# Designing a minibinder against an Undibacterium porin family protein

Target sequence: MLKKVAVALTLVAAFASAQAQSNNAFYAGADIGNTKVDGLDSADKLSYGIFGGYKFNDNVAAELNVRHLAKWNSVNVSQTGLSVLGIVPVSKEFSVYGRLGYNNLSASASSGNTTVTASTSGALYGVGVNFQVNKEVGIRAEYQRPASDTKNFSVGVHYSF

Starting binder: SLENFEIFFDVYDAIYYAAKEDFGDSDDPDEKAFFKLAEEIFGAIGEAAYEKYEEELLKELLQ

Predicted complex (target, then binder):
Amino acid sequence: MLKKVAVALTLVAAFASAQAQSNNAFYAGADIGNTKVDGLDSADKLSYGIFGGYKFNDNVAAELNVRHLAKWNSVNVSQTGLSVLGIVPVSKEFSVYGRLGYNNLSASASSGNTTVTASTSGALYGVGVNFQVNKEVGIRAEYQRPASDTKNFSVGVHYSF
Amino acid sequence: SLENFEIFFDVYDAIYYAAKEDFGDSDDPDEKAFFKLAEEIFGAIGEAAYEKYEEELLKELLQ
Repeated sequence: MLKKVAVALTLVAAFASAQAQSNNAFYAGADIGNTKVDGLDSADKLSYGIFGGYKFNDNVAAELNVRHLAKWNSVNVSQTGLSVLGIVPVSKEFSVYGRLGYNNLSASASSGNTTVTASTSGALYGVGVNFQVNKEVGIRAEYQRPASDTKNFSVGVHYSF
Repeated sequence: SLENFEIFFDVYDAIYYAAKEDFGDSDDPDEKAFFKLAEEIFGAIGEAAYEKYEEELLKELLQ
């Protein structure tokens, strides 16, 4: 439910705001992208989501995300993830990063009056690049494996506070 | 440094070609439009990085 996600994000933002008073280490953002699930023919699907995290230093961040990962006919797939990012700064503006995390993928299918919901959890891997436009705003692109049979390419924008 | 930018471009190219191989031929018009937008944003990141790389290269040539 979007209300539960909104409440969770509100609580994370409140915690982040208390911590952000010290060093602009918190960030929040949104992304859009495409998802492909192996074995679902022609299943390139639009994704969109939001994320928030904490940058411990120039090389390590922790991040939470919620994402609408795909919709195929009557199947909706959502992702909730927790990740650690390893960041390699290239310059003041540019960096590359890797993601290791754990996520839950929740699939809901509806047919007539019947809805079936199933979920699975597992390792989450990604690799991306970041362009920091200024101290607060960055733009990133990431290729991600939410599961061994699932791929996502996304671009996002984030704000540090 | 020029070496650090080589790392960036290697990773950038790997991501781009993986994404294009996996997503570049979608049949859905809306998904094609979103991938094109994502590709344009990704391309803008690459152009910005290349400009900084050229600045660094020019500095080394003028030394």

Every structure and effect described here is computed by modelling, not measured.

## Outer contacts and central strands

Q: Binder N4 rests on target V90, while binder E31 lies against target D44, K45 and L46 and forms a salt bridge with K45. What do N4R and E31I do together?

A: Predicted binding is about unchanged, so the starting design remains the running best. R4 adds a hydrogen bond to the backbone of target P89, and I31 keeps its neighbours but loses the salt bridge. A gain and a loss may cancel.

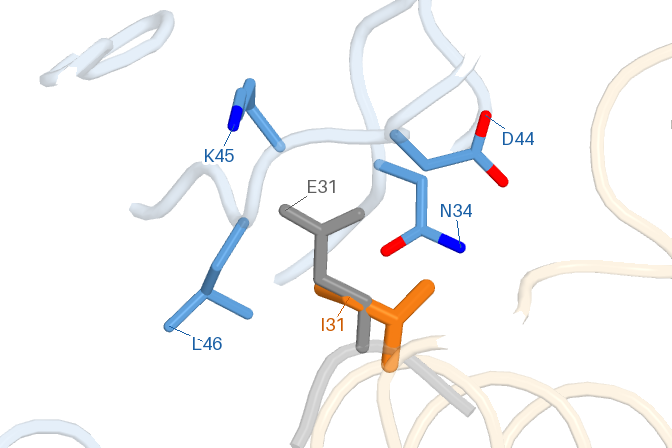
E31I beside target N34, D44, K45 and L46, with the old side chain gray, the new one orange and target residues blue. The close-ups each come from a single predicted structure, whose polar contacts are dashed; a bond that most other predictions lack is treated as absent in the text.

Q: Binder I15 touches target V127, G128 and F153, binder F42 touches target A141 and F153, and binder D25 sits in a loop without lasting contact. How does a variant with I15A, D25A and F42W fare?

A: It comes out far behind in the prediction and is dropped, with no reliable placement on the target. Shrinking one central side chain while enlarging another may spoil the fit, but no single edit can be blamed.

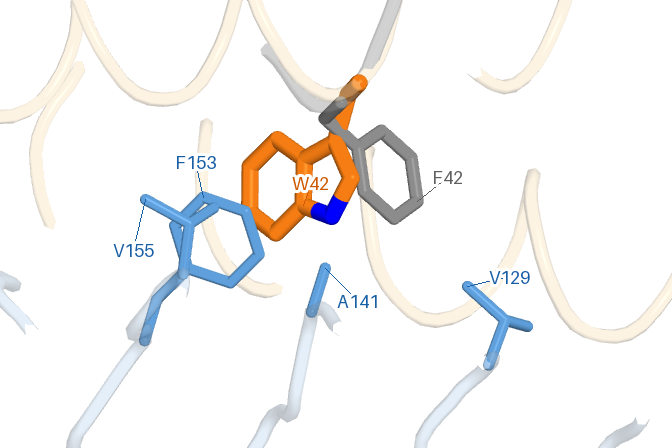
F42W near target V129, A141, F153 and V155, with the variant laid onto the earlier design's pose.

Q: Binder F5 lies on target V90 and S91, binder A48 meets target F94 and F131, and binder L58 has no regular partner. What follows from F5Y, A48L and L58E?

A: The predicted effect is neutral, and none is kept. Y5 adds a hydrogen bond to target S91, L48 meets the same rings, and E58 makes no lasting contact.

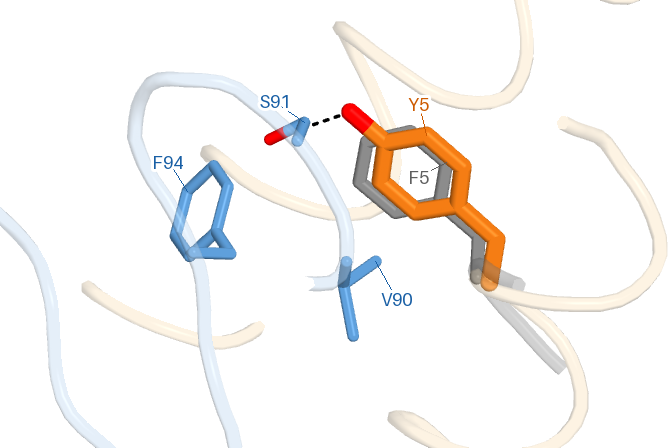
F5Y beside target V90, S91 and F94.

Q: Binder A18, on the first helix, sits against target Y143. What happens with A18D?

A: Predicted affinity falls, and A18 stays. D18 still touches target Y143 but gains no charged partner. A carboxylate pressed against an aromatic ring probably gives up water with little in return.

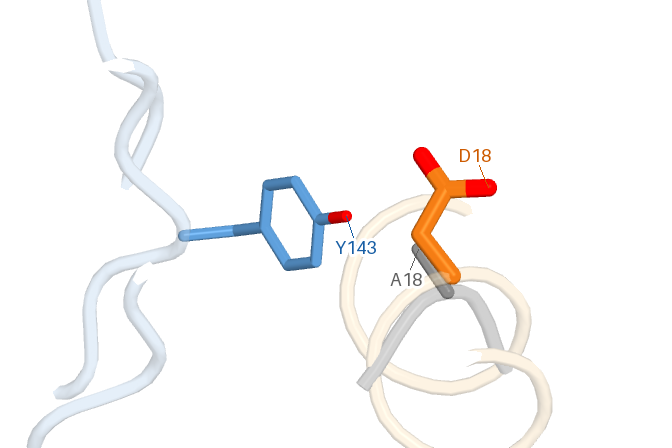
A18D beside target Y143.

Q: Binder F8 spans target V90, F94, S95, V96 and V129. Binder F42 touches target A141 and F153, and binder A49 touches target F94. What do F8W, F42L and A49K do?

A: Predicted binding is much weaker, and the variant, which has no dependable modelled pose, is discarded. Tryptophan or lysine could crowd the area around target F94, though the three edits cannot be separated.

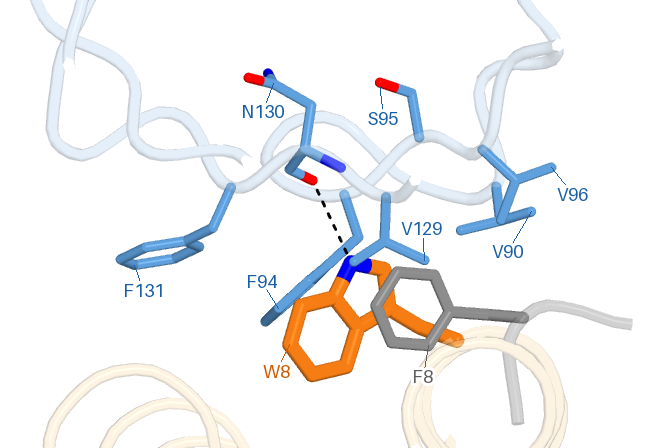
F8W among target V90, F94, S95, V96, V129, N130 and F131.

Q: Binder I15 covers target V127, G128 and F153. What does its isomer do, in I15L?

A: The edit is expected to hurt and is not kept. L15 holds target V127 and G128 and reaches V129 and Y143, but leaves F153. Side-chain shape appears to matter here beyond hydrophobicity.

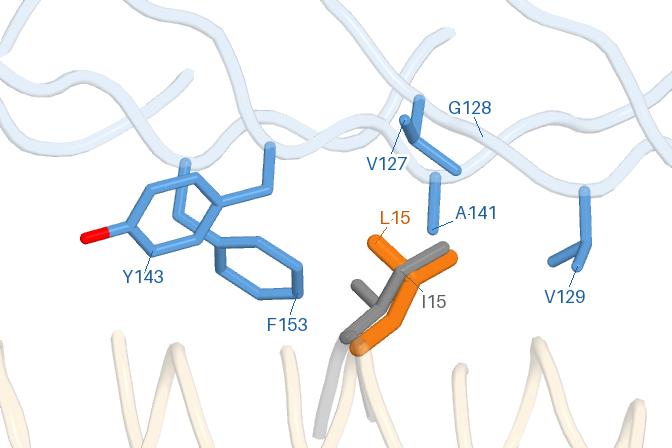
I15L among target V127, G128, V129, A141, Y143 and F153.

## The patch around target V90

Q: Binder N4 touches only target V90. What does N4R do alone?

A: Predicted affinity rises, making this the running best. R4 keeps target V90 and hydrogen-bonds to the backbone of P89, probably helped by its long reach. In hindsight, E31I may have offset this benefit in the first variant.

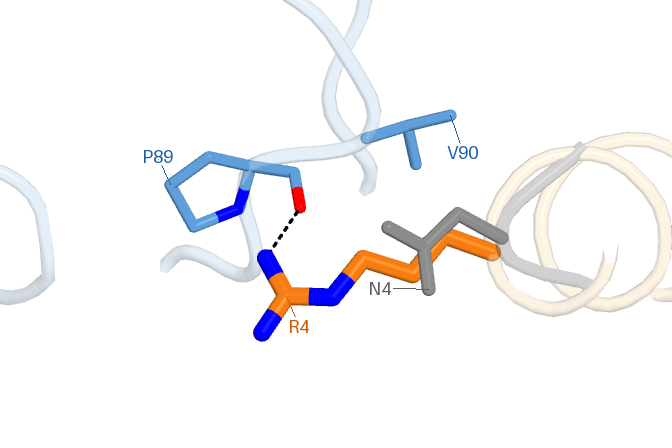
N4R beside target P89 and V90.

Q: Binder R4 now engages target P89 and V90, and binder Y12 only grazes target V129. How do R4E and Y12M fare?

A: The pair comes out behind in the prediction, so R4 and Y12 stay. M12 settles on target V129, while E4 keeps V90 but loses the bond to P89. Glutamate cannot donate a hydrogen bond to a backbone carbonyl, a plausible but unisolated cause.

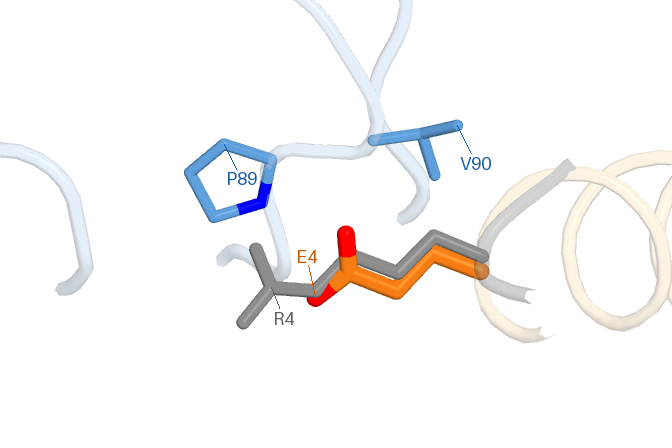
R4E beside target P89 and V90.

Q: Binder F5 rests on target V90 and S91. What about F5Y by itself?

A: Predicted binding holds level, and F5 stays. Y5 again hydrogen-bonds to target S91, while binder K52 loses its salt bridge with target E93. The new bond may merely replace bonds to water.

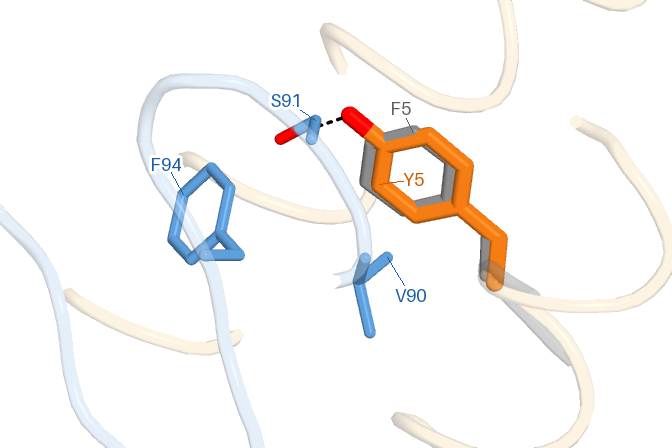
F5Y next to target V90, S91 and F94.

## Binder position 34 and the polar edge

Q: Binder F34 lies across target I32, G33, N34 and L46, and binder G43 has no steady partner. What comes of F34E with G43A?

A: The predicted effect is positive, and both edits enter the running best. E34 touches only target L46, and A43 still has no partner, although binder A38 now meets target F153. Alanine may steady the second helix better than glycine, but neither edit is isolated here.

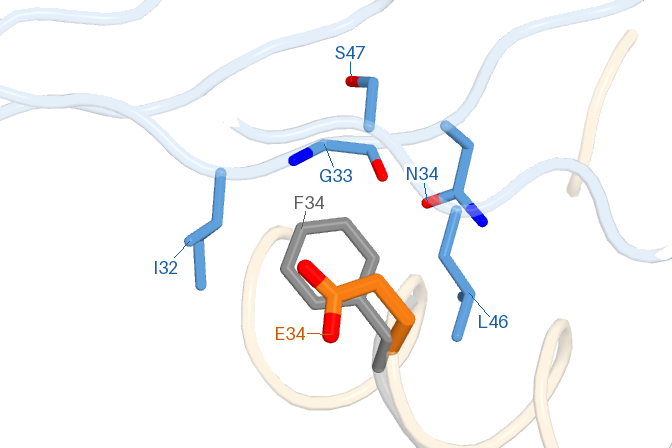
F34E near target I32, G33, N34, L46 and S47.

Q: Binder A18 touches target Y143, and binder E34 touches target L46. What do A18M and E34F do?

A: The variant comes out even in the prediction and is not adopted. M18 stays on target Y143, and F34 regains target I32, G33 and N34. Elsewhere, binder E31 loses its salt bridge with target K45.

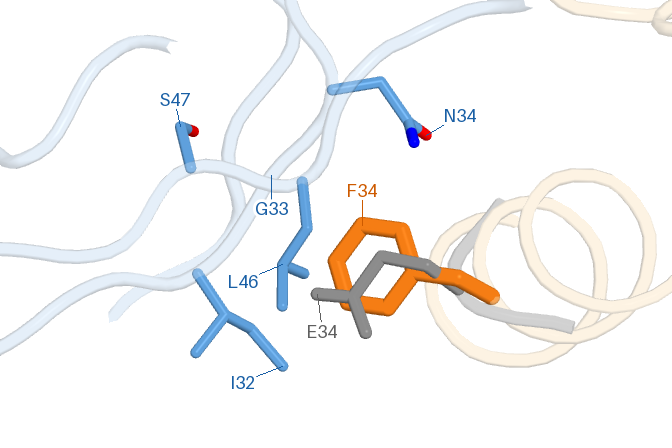
E34F near target I32, G33, N34, L46 and S47.

Q: Binder D22 hydrogen-bonds to target Y143 and forms a salt bridge with target K151. Binder A48 meets target F94 and F131. What is the effect of D22N and A48I?

A: Predicted binding is weaker, so neither is kept. N22 retains the bond to target Y143 and adds a backbone hydrogen bond with target K36, but loses the salt bridge. I48 touches the same rings as before. The missing charge is a reasonable suspect, though isoleucine's β-branch may also suit the helix less well.

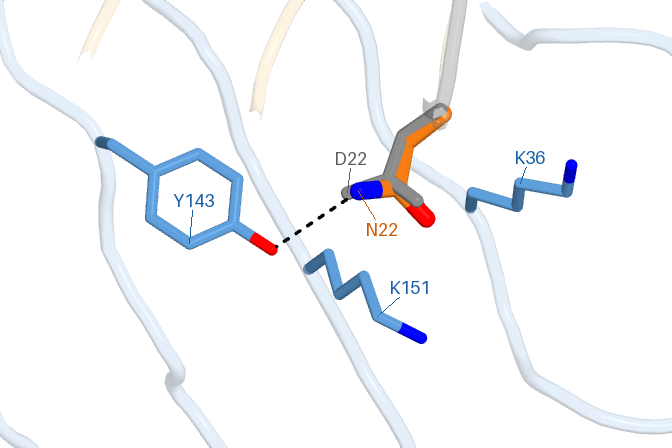
D22N among target K36, Y143 and K151.

Q: Binder E34 touches just target L46. What does E34F do alone?

A: The predicted effect is negative, and E34 stays. This time the ring reaches only target L46, so it may add exposed hydrophobic surface without extra packing. The contacts leave unclear why it settles differently alongside A18M.

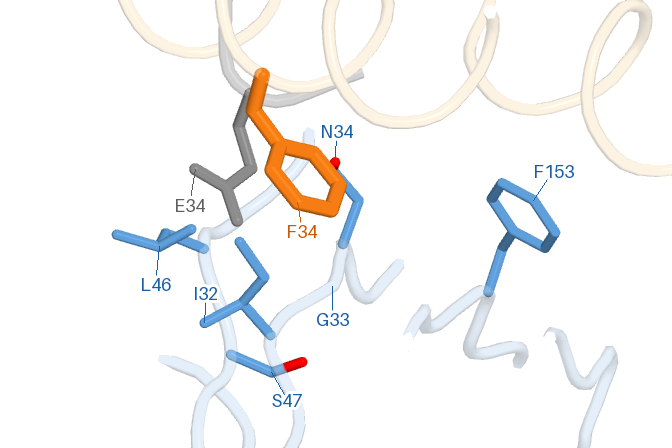
E34F near target I32, G33, N34, L46, S47 and F153.

## Along both helices

Q: Binder I7 brushes target V96, binder E34 touches target L46, and binder F42 rests on target A141 and F153. How do I7L, E34F and F42M fare together?

A: They come out ahead in the prediction, and all three join the running best. L7 lies on target V88 and V96, F34 spreads over target I32, G33, N34, L46 and V155, and M42 keeps the old partners. Since E34F alone is expected to hurt, the gain likely depends on one or both of the other edits. Leucine's reach or methionine's flexibility may seat the helices better.

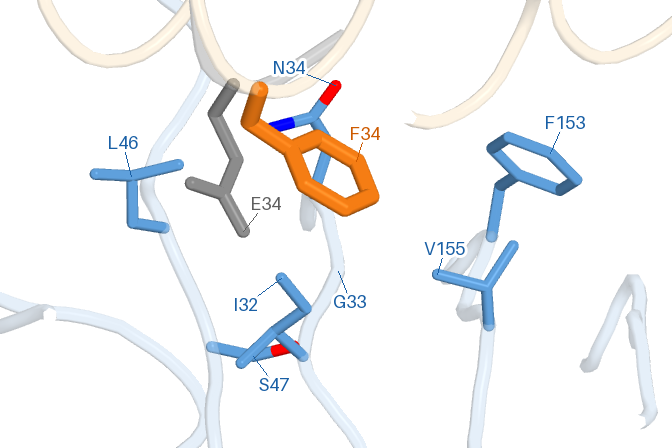
E34F among target I32, G33, N34, L46, S47, F153 and V155.

Q: Binder Y12 touches target V129. Binder E31 lies along target D44, K45 and L46, hydrogen-bonding to the backbone of the first two, and binder F34 covers target I32, G33, N34, L46 and V155. What do Y12F, E31Q and F34A do?

A: Predicted affinity hardly moves, and the running best stands. F12 keeps target V129, Q31 touches target K45 and makes a backbone hydrogen bond with target N34, and A34 makes only glancing contact. Either the ring contributes little, or removing the like charge near target D44 compensates.

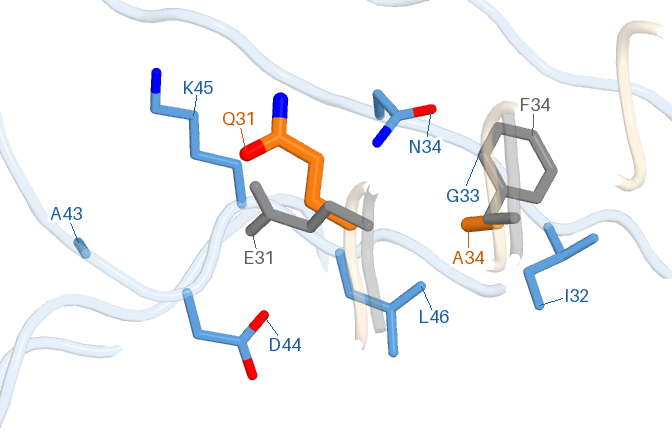
E31Q and F34A near target I32, G33, N34, A43, D44, K45 and L46.

Q: Binder D10 has no lasting contact, while binder I15 touches target V127, G128, Y143 and F153. What follows from D10F and I15A?

A: Predicted affinity falls, and both are left out. F10 finds no partner, and A15 only skims target Y143 and F153. A gap at position 15 is the likely cost, consistent with the earlier I15A variant, though neither tests that edit alone.

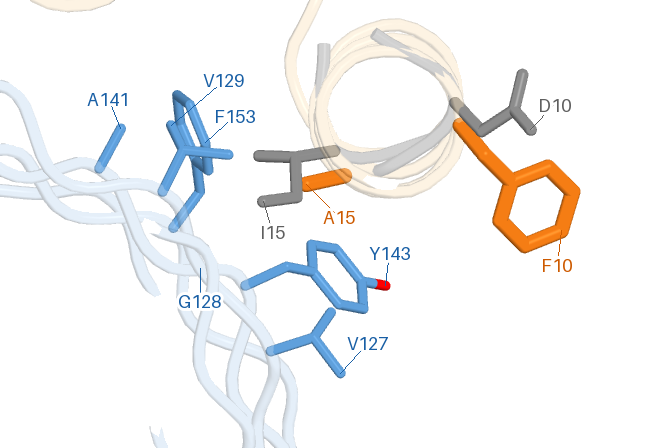
I15A and D10F, with target V127, G128, V129, A141, Y143 and F153.

## The whole interface

The overall best is the variant made with I7L, E34F and F42M. It differs from the start by N4R, I7L, F42M and G43A, has a confidently modelled interface, and comes out far ahead of the start in the prediction.

Final binder: SLERFELFFDVYDAIYYAAKEDFGDSDDPDEKAFFKLAEEIMAAIGEAAYEKYEEELLKELLQ

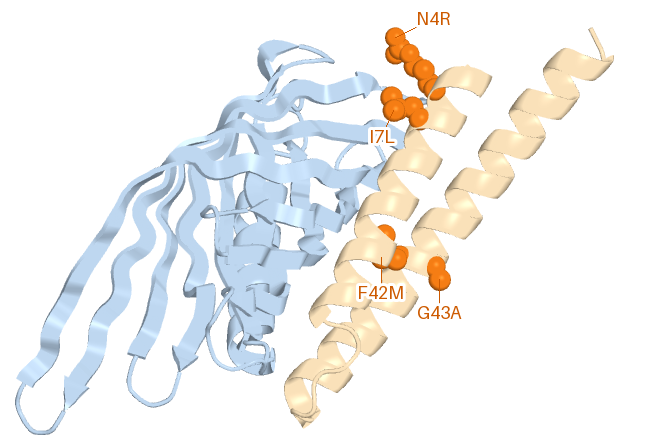
The final complex, with the target pale blue, the binder pale orange and side chains that differ from the start as orange spheres.

The predictions favor two helices laying hydrophobic side chains across the target's strands. Binder F8, with L7 and V11, covers the region around target V96. Binder I15, F23, F35 and M42 surround target F153, with isoleucine preferred over leucine at 15. Small binder residues A48 and A49 suffice against target F94.

At the edges, the predictions favor arginine at binder position 4, reaching the backbone of target P89, and probably aspartate at 22, paired with target K151. Helix-friendly alanine at 43 may help indirectly. Position 5 accepts phenylalanine or tyrosine, and the preference at 34 depends on the other edits.

Avoid aspartate at binder position 18 and, probably, a side chain as small as alanine at 15. Be wary of tryptophan at 8 or 42 and lysine at 49, each seen only in a combination with much weaker predicted binding.